The starting design is a 94-residue minibinder that lays its first helix against a mostly helical patch of Selenoprotein W.

Target sequence: MGLQIHVVFCGSCGYKSKFLQLKKSLEVEFPGELEITGEGTQTRSGKFEVVTKDGKVLHSKENGEGFVDNDKLQKIVAWIQAALRK

Starting design: SPPSRAEAIRYIRRVRWVLINVEVAMEMLEGAPPGSPLPRESVRNVRAAIRRILRALRELGDPEYAREIRPIVREMRRRLRKIIREARRAARNQ

The binder's W17 sits between a target helix bearing Q21 and S25 and the stretch from V68 to L73. Along the same binder helix, R13, I20, N21, V24, E27 and M28 also meet the target.

All structures and binding effects here are computed, not measured. Each mutant is built on and compared with the best design so far, called the reference.

## Positions 13 and 20

The first mutant swaps R to Y at position 13 and I to L at position 20. R13 rests against the target's Q74, and I20 against its Q21, K24 and S25. Summary for the pair: a predicted setback. The mutant has no reliable placement on the target, and the two effects cannot be separated.

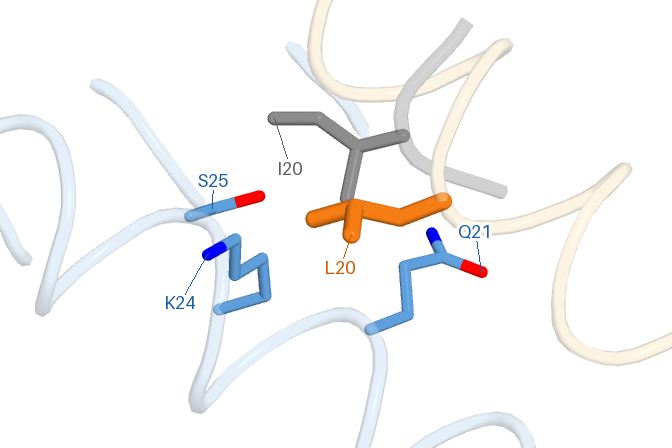
I to L at position 20, with the old side chain gray, the new one orange, and target Q21, K24 and S25 blue. These views use one predicted model apiece and draw its polar contacts as dashes; the text follows the consensus of the predictions, so the two can differ.

## Glutamine at 17

Next comes W to Q at position 17. The tryptophan makes a backbone hydrogen bond with target Q21 and also contacts S25, V68, D69, N70 and L73. Modeling suggests that the binder loses affinity. No dependable pose emerges, probably because glutamine cannot replace the ring's broad, flat surface.

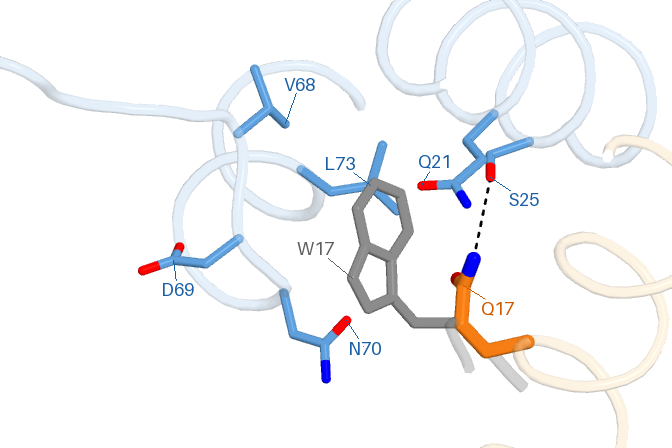
W to Q at position 17, among target Q21, S25, V68, D69, N70 and L73.

## Leucine at 25

Swapping A to L at position 25 changes a residue with no consistent target contact. The substitution is predicted to enhance affinity, and this mutant becomes the reference. Leucine just grazes target S17, so its extra reach may extend the edge of the interface.

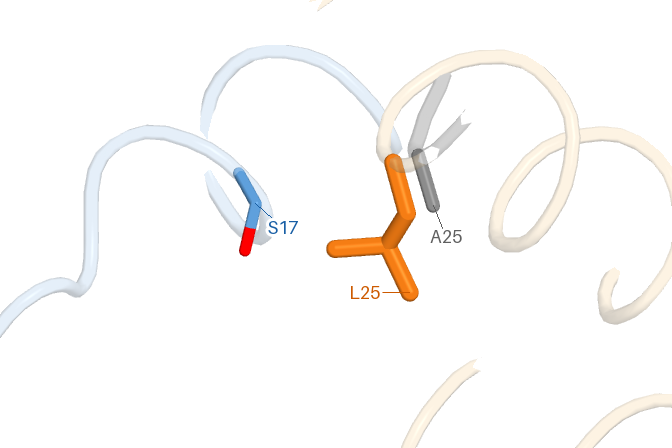
A to L at position 25, beside target S17.

## Glycine at 13

R to G at position 13 removes the side chain lying against target Q74. Summary for this swap: a neutral change in predicted binding, so the reference stays. Glycine only brushes target N70, suggesting that arginine's contact brings little net benefit.

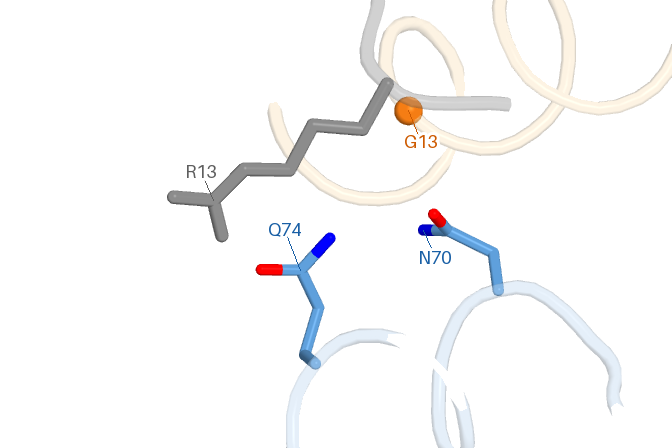
R to G at position 13, with target N70 and Q74.

## Positions 16 and 27

This mutant combines R to K at position 16 with E to N at position 27. R16 has no regular partner on the target, while E27 forms a salt bridge with its K24. In the model, the binder loses a great deal of affinity. Its placement becomes uncertain. Losing the charge pair is a plausible cause, though either swap could contribute.

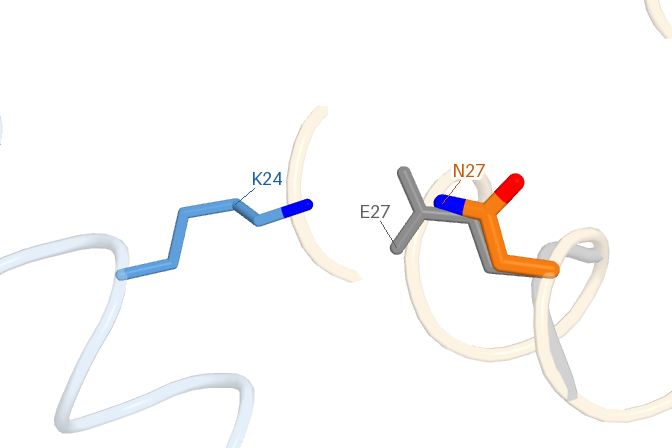
E to N at position 27, overlaid on the reference pose near target K24.

## Histidine at 20

I to H at position 20 replaces a side chain nestled among target Q21, K24 and S25. The substitution is predicted to reduce affinity sharply. No clear binding pose results. A flat, polar ring may suit the carbon-rich stems of those target side chains less well than isoleucine does.

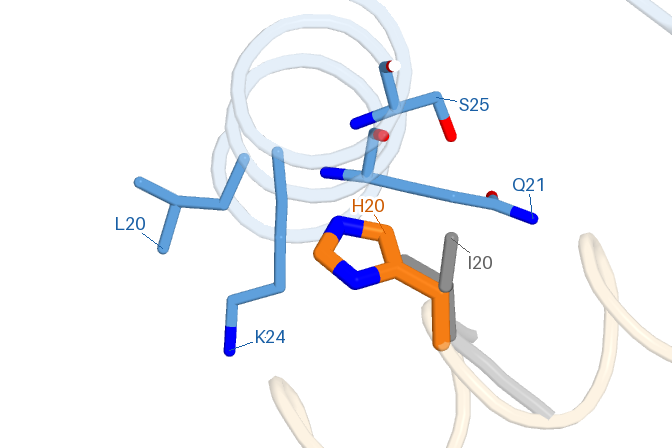
I to H at position 20, overlaid on the reference pose with target L20, Q21, K24 and S25.

## Glycine at 21

N to G at position 21 strips away a side chain that leans on target Q21. Summary for this swap: a large predicted improvement, and a new reference. Glycine hardly meets Q21. Although it usually destabilizes helices, here it may relieve crowding and let its neighbors settle against the target.

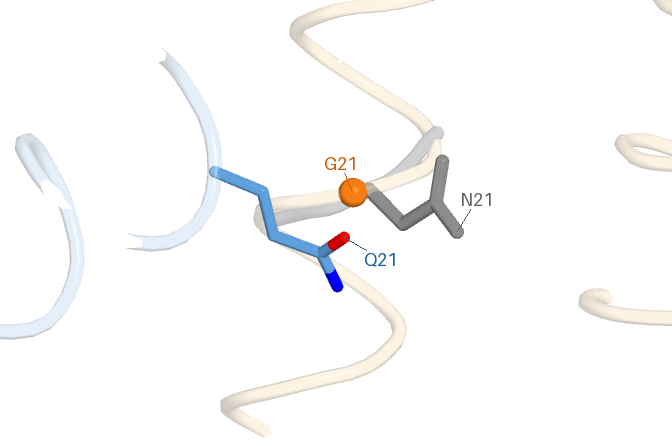
N to G at position 21, opposite target Q21.

## Methionine at 13

R to M at position 13 trades the arginine against target Q74 for an uncharged chain. Modeling suggests that the binder loses affinity. Methionine still lies against Q74, so the contacts do not explain the drop.

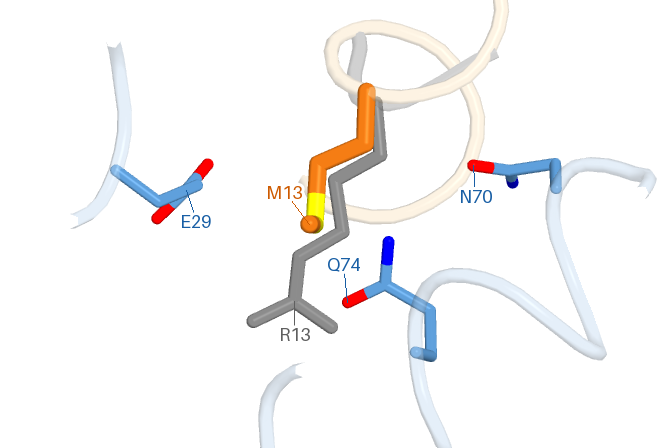
R to M at position 13, with target E29, N70 and Q74.

## Aspartate at 24

V to D at position 24 alters a residue now touching target S17, L20 and K24. The substitution greatly reduces computed affinity. The mutant cannot be placed reliably. Burying a charge beside the target's L20 probably costs more than the nearby lysine can repay.

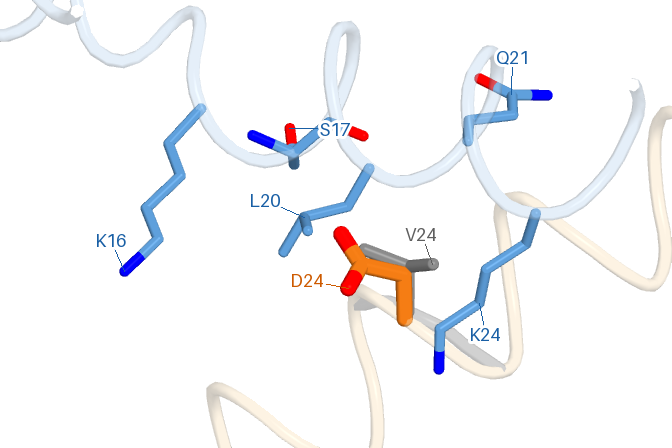
V to D at position 24, overlaid on the reference pose with target K16, S17, L20, Q21 and K24.

## Valine at 28

M to V at position 28 shortens a side chain that rests on target S17. Summary for this swap: a large predicted setback. Valine makes no lasting target contact, likely for lack of reach. The binder's R13 and R16 gain salt bridges with target E29, which apparently do not compensate.

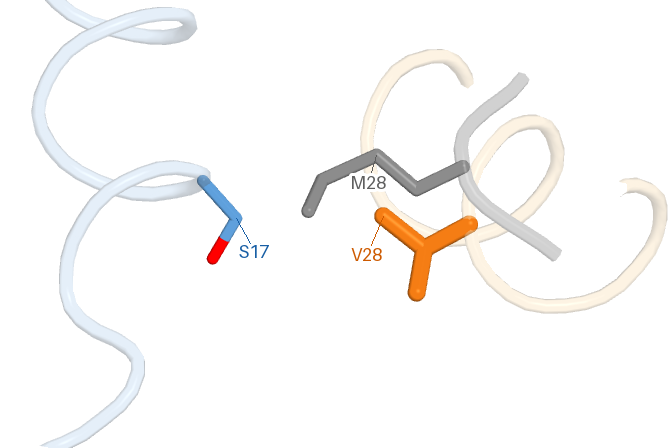
M to V at position 28, near target S17.

## Asparagine at 18

V to N at position 18 changes a residue without a stable target contact. Modeling suggests that the binder gains affinity, and the swap joins the reference. Asparagine has no such contact either, but the binder's R13 gains a hydrogen bond to target Q74. The effect may be indirect, through a small shift in how the helix sits.

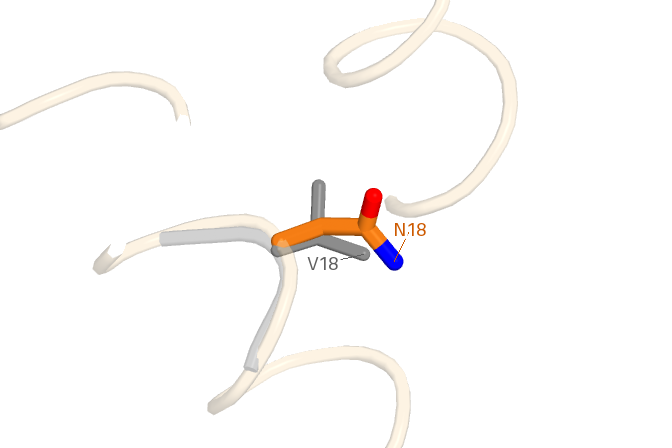
V to N at position 18, with no target residue close enough to draw.

## Asparagine at 23

E to N at position 23 replaces a glutamate that skims target K24. The substitution is predicted to reduce affinity steeply. Asparagine keeps no consistent hold on the target, though losing so faint a contact hardly explains so large an effect.

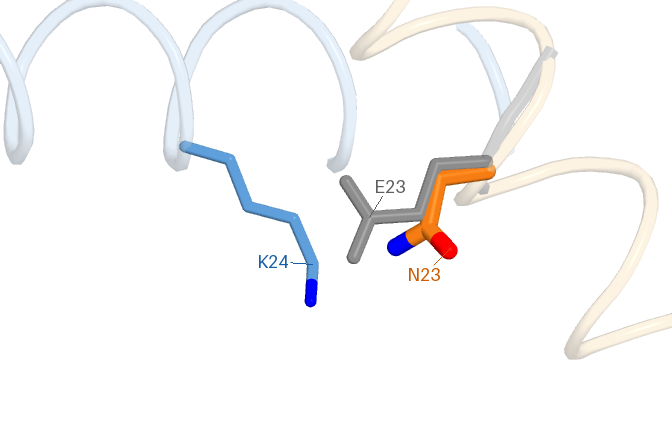
E to N at position 23, near target K24.

## Isoleucine at 23

E to I at position 23 replaces the same glutamate at the fringe of target K24. Summary for this swap: a neutral change in the model, and E23 stays. Isoleucine also loses the contact, so the negative charge seems dispensable. Asparagine's weaker tendency to form a helix may be what separates the two mutants.

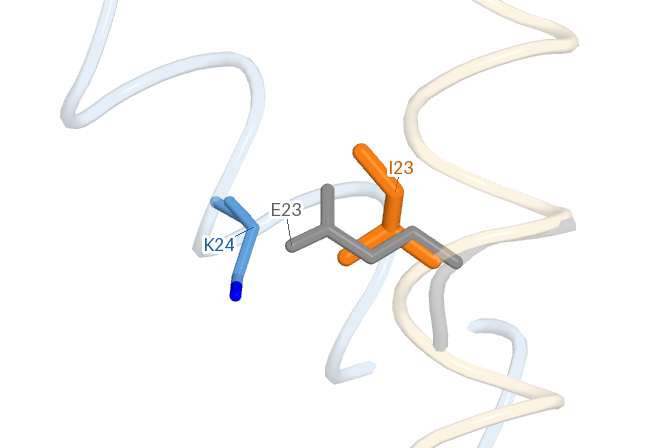
E to I at position 23, near target K24.

## Lysine at 17

W to K at position 17 exchanges the ring that spans from target Q21 and S25 across to V68 and L73. Modeling suggests that the binder loses much of its affinity. No trustworthy pose remains. Like glutamine, lysine probably cannot fill the space, and it brings a charge near hydrophobic residues.

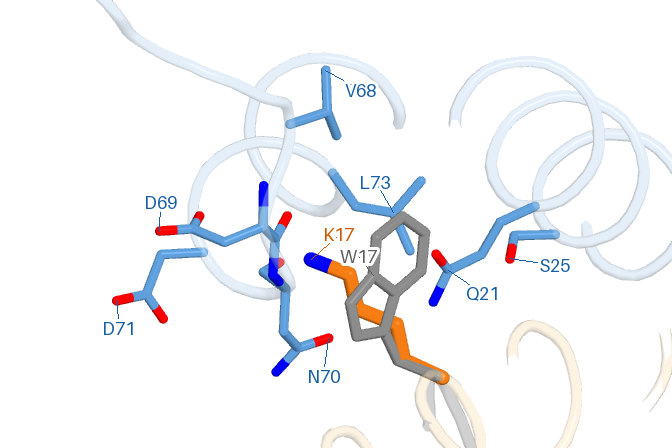
W to K at position 17, overlaid on the reference pose with target Q21, S25, V68, D69, N70, D71 and L73.

## Glycine at 13 again

R to G at position 13 returns in a reference that now carries G21 and N18. Here the arginine both touches and hydrogen bonds to target Q74. The substitution is predicted to enhance affinity and is carried forward. Glycine again only grazes target N70. The contacts do not explain the gain, but the earlier neutral result suggests that this swap's value depends on the surrounding sequence.

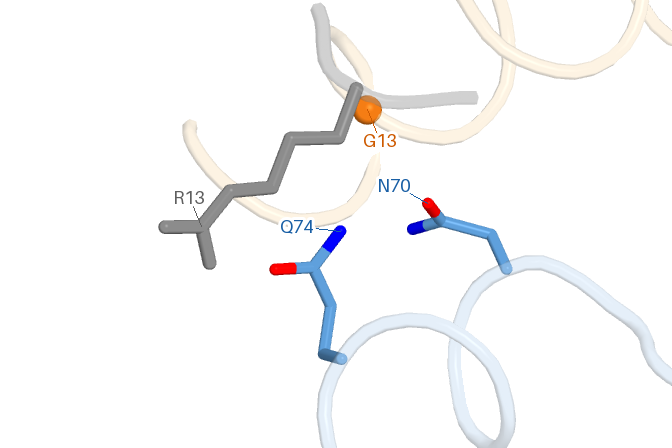
R to G at position 13, with target N70 and Q74.

## Lysine at 16

R to K at position 16, this time alone, changes a residue in light contact with target V28 and E29. Summary for this swap: a neutral change in predicted affinity, so R16 stays. Lysine finds no regular target partner. This points to the swap at position 27 as the likelier cause of the earlier double mutant's drop, although the reference has since changed.

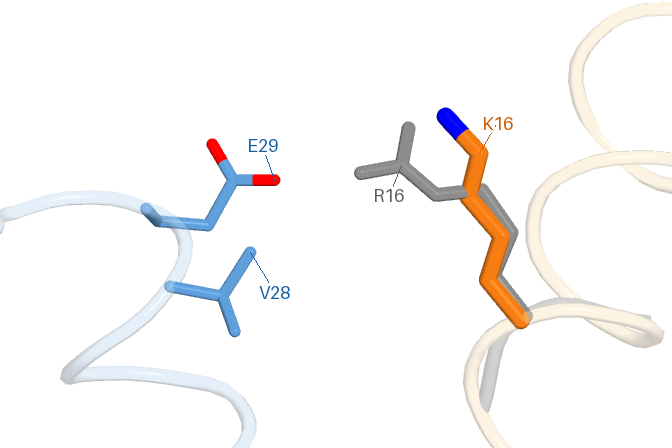
R to K at position 16, with target V28 and E29.

## Positions 14 and 26

This mutant pairs R to E at position 14 with M to L at position 26. R14 brushes target N70, while M26 has no persistent target contact. Modeling suggests that the binder gains affinity, and both swaps are kept. E14 still only brushes N70, L26 stays off the interface, and the binder's E27 loses its salt bridge with target K24. These contacts do not account for the gain, and neither swap can take the credit alone.

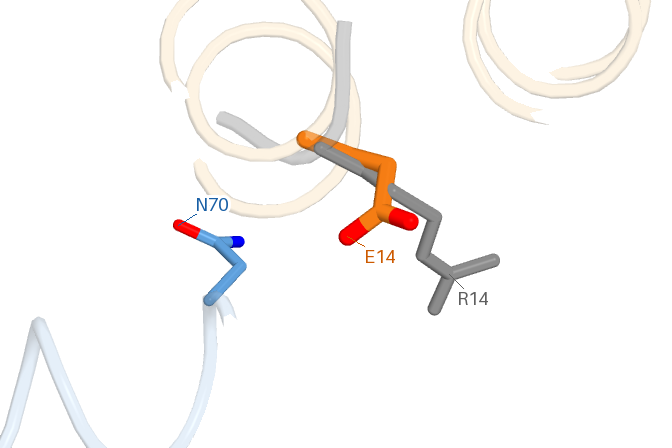
R to E at position 14, near target N70.

## What the predictions favor

That last mutant is the best overall, with predicted binding far better than the start and a confidently modeled interface. It carries G13, E14, N18, G21, L25 and L26.

Final design: SPPSRAEAIRYIGEVRWNLIGVEVLLEMLEGAPPGSPLPRESVRNVRAAIRRILRALRELGDPEYAREIRPIVREMRRRLRKIIREARRAARNQ

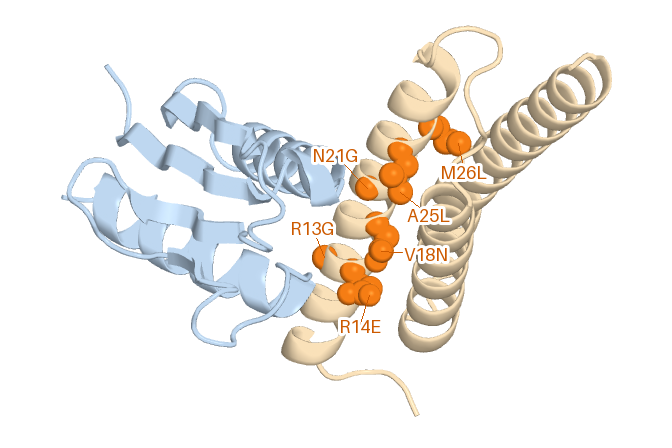
The final complex, with the target pale blue, the binder pale orange, and side chains that differ from the start as orange spheres.

The predictions favor a hydrophobic stripe along one binder helix. Position 17 calls for a broad aromatic ring, with tryptophan contacting target Q21, L22, S25, V68, D69, N70 and L73. Branched nonpolar side chains suit position 20, against target Q21 and S25, and position 24, against target S17, L20 and K24. Longer nonpolar ones at 25 and 28 reach target S17. Glycine is favored over asparagine at 21 and, in the later sequence, over arginine at 13.

Polar contacts line the edge, where the binder's R10 makes a backbone hydrogen bond with target N70 and R16 pairs with target E29. Individual salt bridges look less decisive than the stripe, since one mutant gains them and falls while another loses one and rises.

The predictions argue against polar or charged replacements at 17, 20 and 24, a short side chain at 28, methionine at 13, and asparagine at 23 and probably 27.